# Reading a nanobody interface with a DUF551 protein

The target is a small DUF551 domain-containing protein. Its binding site consists mostly of loops, where many acidic residues mix with aromatic ones, plus a few positions on strands.

Target sequence: MSGWIKCSDRLPESGEPVLIRFENGDHQVGALFWDEPIQPEETFEPYRYWDDPDNGGCDWSFEDVTHWHPLPPPPTE

Starting nanobody sequence: QLQLVESGGGLVQAGGSMRLSCAASRNLRHRWTGWHRQAPGKQRELVAKIRPDDTYYADSVKGRFTISRDNTKNTVYLQMNSLKVEDTAVYYCAAWSAAYRSYYWGQGTQVTVSS

Structure prediction before any mutation:
Amino acid sequence: MSGWIKCSDRLPESGEPVLIRFENGDHQVGALFWDEPIQPEETFEPYRYWDDPDNGGCDWSFEDVTHWHPLPPPPTE
Amino acid sequence: QLQLVESGGGLVQAGGSMRLSCAASRNLRHRWTGWHRQAPGKQRELVAKIRPDDTYYADSVKGRFTISRDNTKNTVYLQMNSLKVEDTAVYYCAAWSAAYRSYYWGQGTQVTVSS
């Protein structure tokens, strides 16, 4: 688990593409989304969930991911 | 690209019932998804929306309309009971995108309630 960040310690920025690690040890690229209140008067709490970075509709809940890791920078060539 | 297709609209007498369906090309599980309506000469208004553990209903439809979801079919439903002439409108399915901070909209389906 060296280099992985526990979700309980800190979370990535909303929409930031990162490596995500599931409880069963699988990993892939994903992003955390904070579904903020849409209108200023709404009193709903923000709803957090994991998805692919384009918000494409993966079936992952907030609790499904235990760790994350920044992506390496793009190659220069 | 998320696509939304409404069905189930039509003509119904006051006091009647109707069920709208919104089929999505992608999973809707974690996002606010719901129904807006626009009557002639009026602004589009939120009718109902759903996400895990949360639902919302406009005051004008509480107790008469029920929103529900079938995640295995990527479909959201609006069950409309005790319909009133005032419910006449084009009903649009809408799904929120957190990545783009905007709604995806369907093409709409006409609901006409006659007295």
């Amino acid at each position: 688990m060296s280099g992985w960040i526990k979700c309980s310690d800190r979370l990535p920025e909303s929409g930031e593409p990162v490596l995500i690690r599931f409880e069963n040890g699988d990993h892939q690229v994903g992003a955390l989304f904070w579904d903020e209140p849409i209108q200023p008067e709404e009193t709903f709490e923000p709803y957090r969930y994991w998805d692919d970075p384009d918000n494409g509709g993966c079936d992952w809940s907030f609790e499904d991911v235990t760790h994350w890791h920044p992506l390496p920078p793009p190659p220069t060539e | 690209q998320l696509q939304l297709v409404e069905s189930g609209g039509g003509l119904v007498q006051a006091g009647g019932s109707m069920r709208l369906s919104c089929a999505a090309s992608r999973n809707l599980r974690h996002r606010w998804t719901g129904w807006h309506r626009q009557a002639p000469g009026k602004q589009r208004e939120l009718v109902a929306k759903i996400r895990p553990d949360d639902t919302y209903y406009a005051d004008s439809v509480k107790g008469r309309f029920t929103i529900s979801r079938d995640n295995t079919k990527n479909t959201v439903y609006l069950q409309m009971n005790s319909l009133k002439v005032e419910d006449t409108a084009v009903y649009y399915c809408a799904a929120w995108s957190a990545a783009y901070r905007s709604y995806y909209w369907g093409q709409g389906t006409q609901v006409t309630v006659s007295s």

All structures and binding effects described here come from computation, not from measurement. Residues are numbered sequentially along each chain, without an antibody numbering scheme. Each round edits the nanobody and compares the variant with the reference, the best design so far.

## CDR1 and the target's glycine-rich loop

What does R26P/N27S do to the starting design? In the binder's CDR1, R26 grazes target G56 and N27 rests against target G57. The variant ranks far worse and cannot be placed reliably on the target. Proline may restrict the loop's shape, or serine may be too short to keep the contact, but the paired edits leave the cause open.

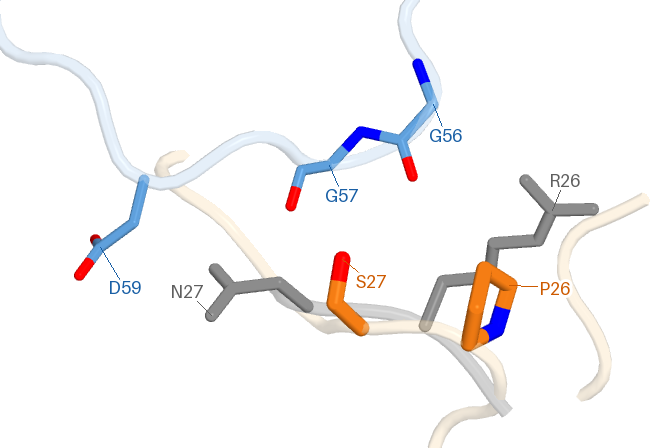
R26P/N27S is overlaid on the reference pose near target G56, G57 and D59, with old side chains gray, new ones orange and target residues blue. Each close-up shows one of several predicted models, with close polar atoms joined by dashes; the discussion ignores those that don't recur across predictions.

How does H30->L fare? Binder H30 lies against target Y47, Y49, W60 and S61, and hydrogen-bonds to Y47 and the W60 backbone. The leucine variant is predicted to bind more weakly. No dependable pose emerges, but a likely cause is that leucine's side chain cannot form hydrogen bonds.

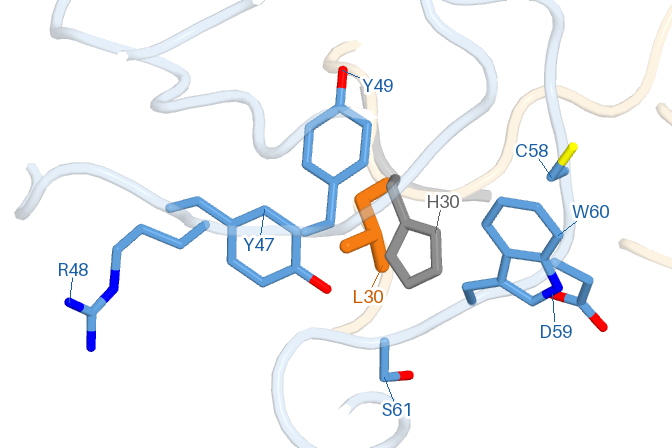
H30->L is overlaid on the reference pose beside target Y47, Y49, W60 and S61.

What about H30->I? This puts a beta-branched side chain in place of the same histidine, among the target's aromatic rings. It underperforms badly in silico, again without a trustworthy pose. Together, the two variants suggest that hydrophobic bulk cannot replace polar contacts here, so the starting design remains the reference.

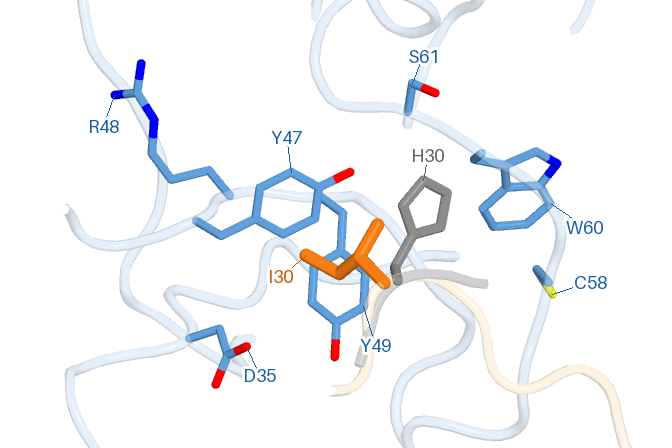
H30->I is superposed on the reference pose with target Y47, Y49, W60 and S61.

## Around target N55 and F44

What happens with S97->M in CDR3? Binder S97 makes only glancing contact with target N55. The edit is predicted to improve binding, and the variant becomes the reference. M97 packs against target N55, probably helped by its longer reach. CDR1 shifts too: binder N27 gains a hydrogen bond to target D59, and binder H30 trades its bond to the target W60 backbone for one to S61.

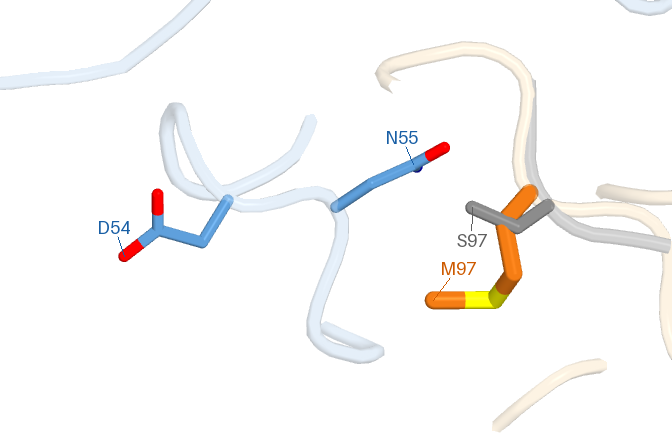
S97->M is shown beside target D54 and N55.

How does the interface respond to W32K/R51M? Binder W32 touches target D35 and F44, and its backbone hydrogen-bonds to D35. In CDR2, binder R51 leans on target Y47 and bonds to the backbones of target D35 and E45. The variant is predicted to bind much more weakly, and its placement is uncertain. Losing the large ring, the arginine's hydrogen-bond donors, or both could be responsible.

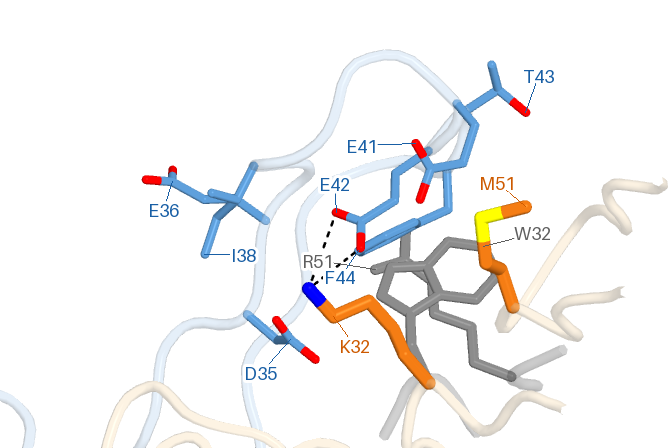
W32K/R51M is shown with target residues including D35, I38, E42 and F44.

What does W32->Y do on its own? It exchanges the tryptophan against target D35 and F44 for another aromatic residue. This design ranks worse than the reference. Binder Y32 keeps the D35 contacts but no longer reaches F44. Binder Y56 also leaves F44 for target Q39, while binder W96 and Y103 lose target I38. The larger indole ring seems to help hold this hydrophobic cluster together.

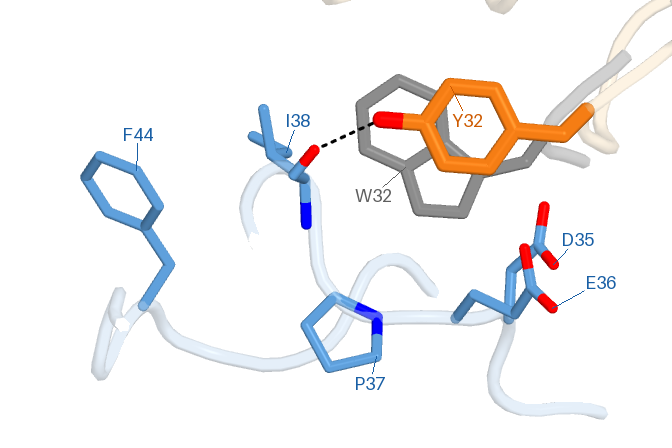
W32->Y appears next to target D35, I38 and F44.

## CDR1 around target Y49 and D59

What follows from L28I/H30E? Binder L28 only brushes target G57, while H30 hydrogen-bonds to target Y47 and S61 and touches Y49. The pair outperforms the reference in silico, and both edits are carried forward. Binder E30 keeps those contacts, packs against target D59 and bonds to it through its own backbone; I28 merely skims D59. Binder N27 now bonds to the backbones of target G57 and C58 instead of to D59, and binder R29 loses its salt bridge with D59. Glutamate's ability to accept hydrogen bonds plausibly sets it apart from leucine and isoleucine at position 30, though neither edit can be credited alone.

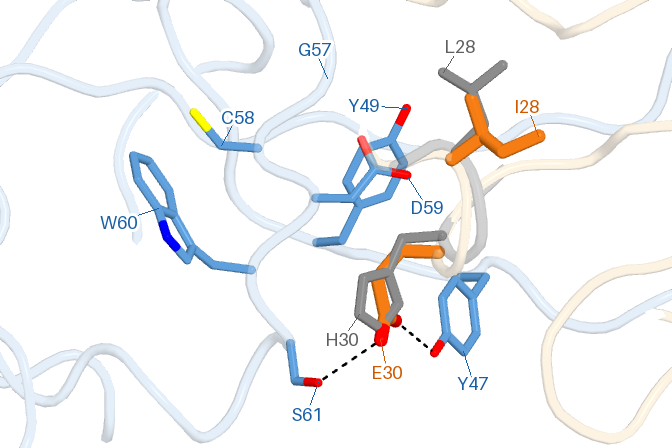
L28I/H30E is shown among target Y47, Y49, G57, D59 and S61.

How does R31->K compare? Binder R31 forms salt bridges with target D51 and D59, lies against Y49 and hydrogen-bonds to the N55 backbone. The edit is predicted to impair binding severely. K31 retains the salt bridges and the packing but loses the N55 bond, and binder E30 loses its bond to target S61. Charge alone appears insufficient: arginine's flat guanidinium group can span partners that lysine's single amine cannot.

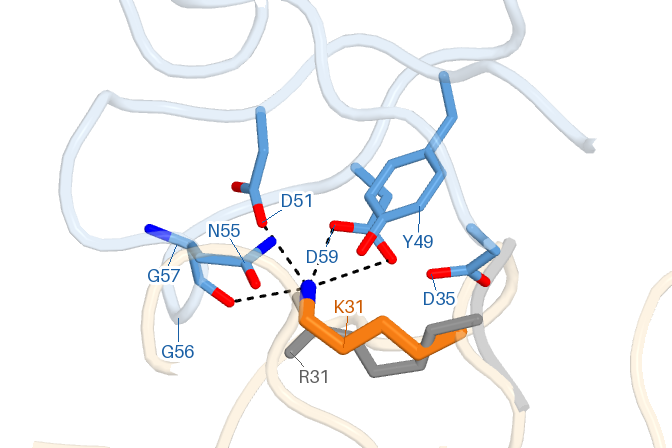
R31->K is drawn with target Y49, D51, N55 and D59.

## CDR3 and its neighbors across the site

What is the effect of Y103->G? This CDR3 tyrosine sits against target I38. The variant ranks far worse, with no well-defined binding pose. Glycine removes the ring and makes the backbone more flexible, so it may both uncover I38 and loosen CDR3.

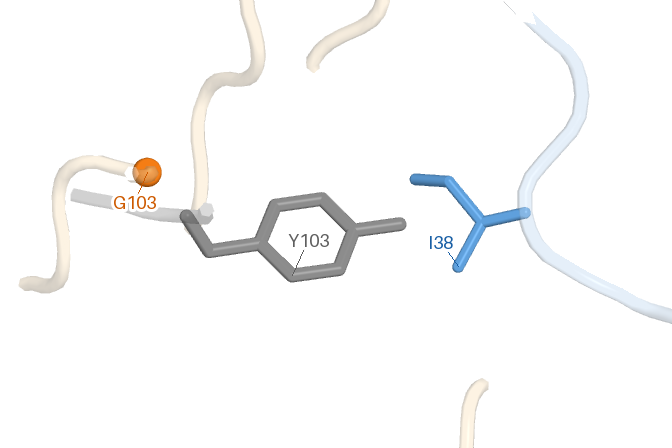
Y103->G is overlaid on the reference pose beside target I38.

Where does M97->D rank? Binder M97 rests on target N55, next to target D54. The aspartate variant ranks far worse than the reference. D97 finds no lasting contact, and binder R31, A98 and A99 all lose their hydrogen bonds with target N55. A negative charge close to target D54 may push this part of the interface apart.

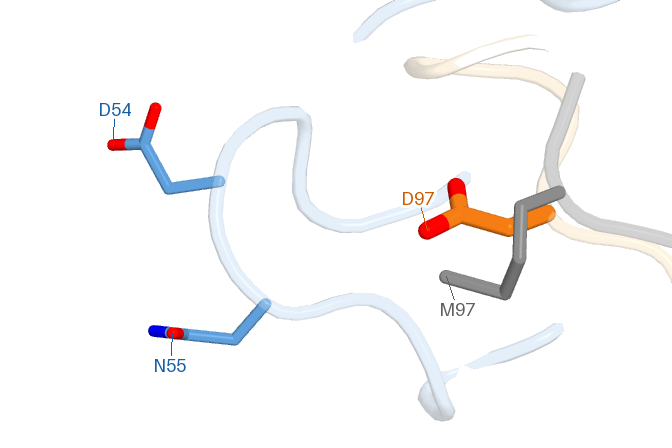
M97->D is shown near target D54 and N55.

What comes of R31N/Y56H? Binder R31 links target Y49, D51, N55 and D59, while Y56 in the binder's CDR2 contacts target F44. The pair is predicted to bind far more weakly and yields no reliable pose. Short, neutral asparagine cannot make arginine's salt bridges, which fits the sensitivity seen with lysine, but the smaller ring at position 56 may contribute as well.

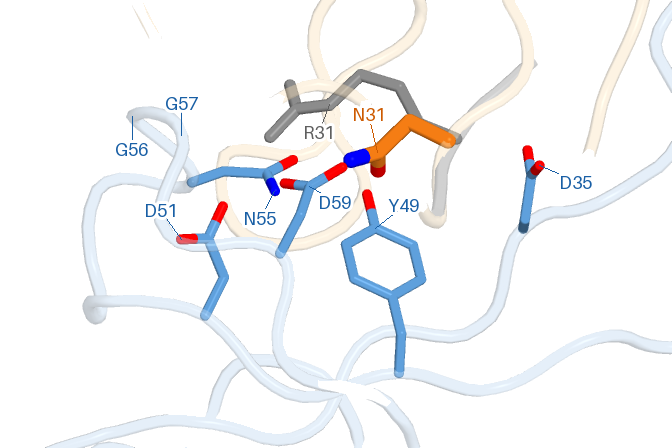
R31->N is superposed on the reference pose with target Y49, D51, N55 and D59.

What does W96->R change? In CDR3, binder W96 lies against target I38. The variant ranks about the same, and the reference keeps its tryptophan. R96 gives up I38 for salt bridges with target D35 and E42 and a hydrogen bond to the E36 backbone. Elsewhere, binder E30 loses target Y47 while binder W32 gains it. The new charge pairing may roughly offset the lost contacts.

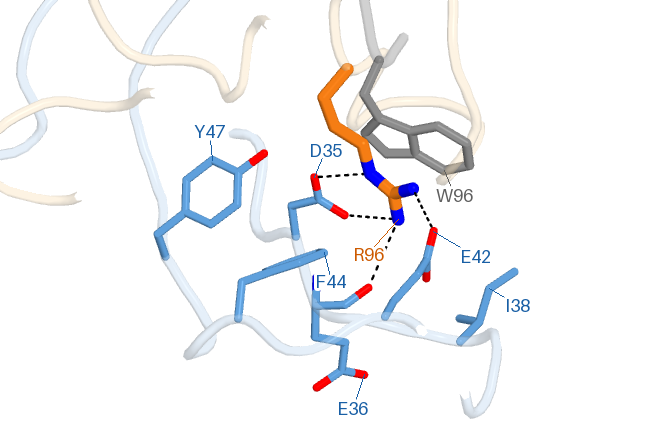
W96->R appears with target D35, E36, I38 and E42.

## CDR2 and CDR3 side by side

How does P52->L play out in CDR2? Binder P52 is nestled against the ring of target Y47. The leucine variant underperforms by a wide margin in silico, and its position on the target is unresolved. Proline often stacks well on aromatic rings and also constrains the backbone, so leucine may disturb both the fit and the loop's shape.

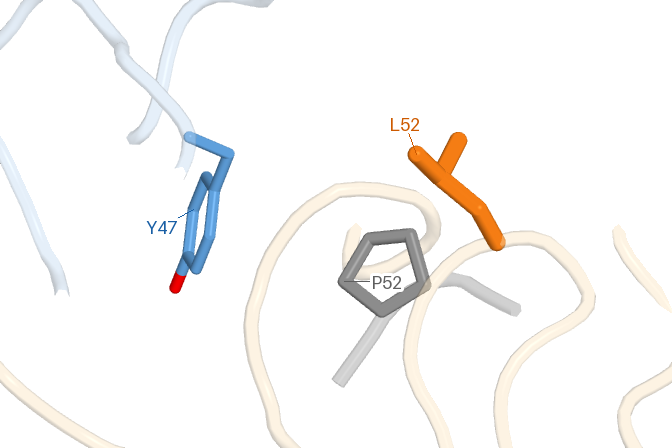
P52->L is overlaid on the reference pose next to target Y47.

What about W96->Y? This swaps the binder tryptophan on target I38 for a single ring with a hydroxyl group. The edit is predicted to impair binding. Y96 still touches I38, so the contacts do not explain the result. Perhaps tyrosine covers less surface than tryptophan while offering none of arginine's salt bridges.

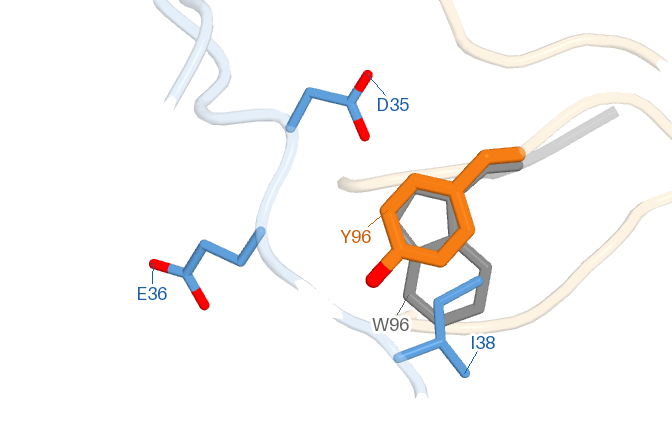
W96->Y is shown beside target D35, E36 and I38.

How does M97->N fare? The edit replaces the binder methionine against target N55 with an amide side chain. This variant is predicted to bind more tightly and becomes the reference. N97 keeps the N55 contact and adds a hydrogen bond to the backbone of target D54. Binder A99 and Y100 also close in on that aspartate, with Y100 hydrogen-bonding to it, although binder R31 loses its packing with target Y49. Across serine, methionine, aspartate and asparagine, the likely preference is for an uncharged side chain that reaches N55, ideally one that also donates a hydrogen bond.

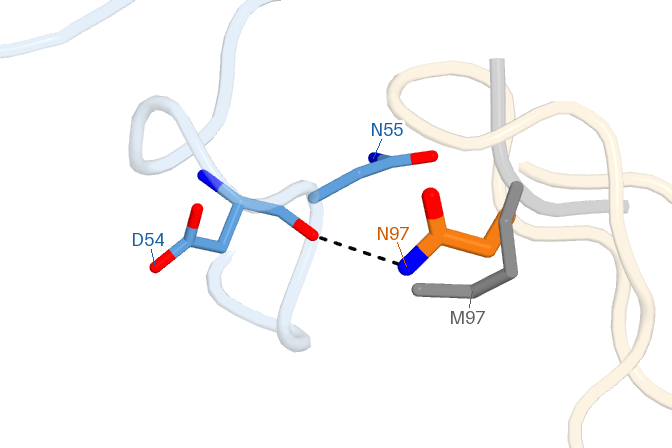
M97->N is drawn with target D54 and N55.

What does D53->G do? Binder D53, in CDR2, has no persistent contact with the target. Predicted binding is essentially unchanged, and the edit is not carried forward. G53 does not engage the target either, which probably explains the indifference.

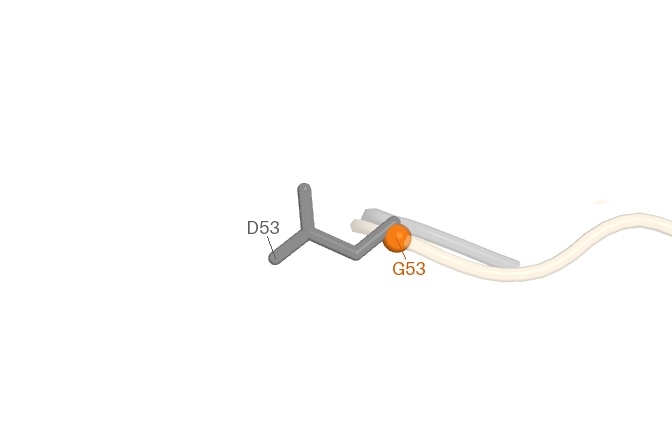
D53->G is shown with no target residue near enough to draw.

## The whole interface

The best design overall is the reference that emerges from M97->N. It differs from the start by L28I/H30E/S97N and ranks far better, although its interface is predicted with only moderate confidence.

Final nanobody sequence: QLQLVESGGGLVQAGGSMRLSCAASRNIRERWTGWHRQAPGKQRELVAKIRPDDTYYADSVKGRFTISRDNTKNTVYLQMNSLKVEDTAVYYCAAWNAAYRSYYWGQGTQVTVSS

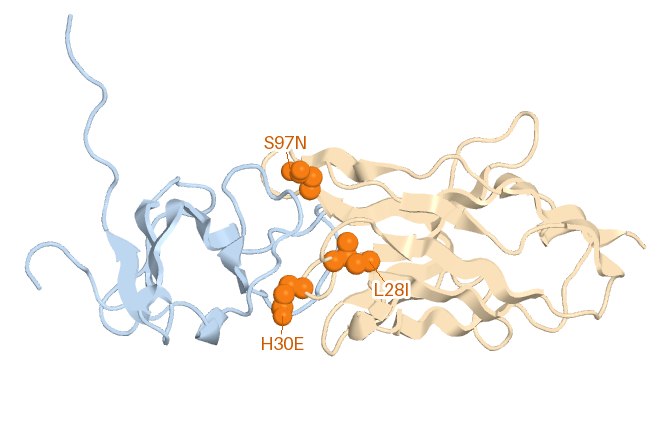
The final complex is shown with the target pale blue, the binder pale orange and the side chains that differ from the start as orange spheres.

In the binder's CDR1, the predictions favor a precise polar network. Position 30 suits a hydrogen-bonding side chain facing target Y47 and S61, with glutamate ranking best when paired with binder I28. Position 31 favors arginine, which ties together target D51, D59 and the N55 backbone. In CDR3, position 97 does best with a neutral amide beside target D54 and N55.

Around that network, the predictions favor ring packing: binder W32 against target I38 and F44, binder Y103 against target I38, and binder P52 against target Y47. Position 96 accepts either tryptophan for packing or arginine for salt bridges, and position 53 tolerates glycine. Binder R26, N27, R51 and Y56 also contact the target and seem prudent to keep, though they are tested only in pairs of edits.

The predictions argue against leucine or isoleucine at 30, lysine at 31, aspartate at 97, tyrosine at 32 or 96, and loss of the rings at 52 and 103. Although the site is acidic, charge alone is a poor guide: the favored side chains match their local partners in shape, reach and hydrogen bonding.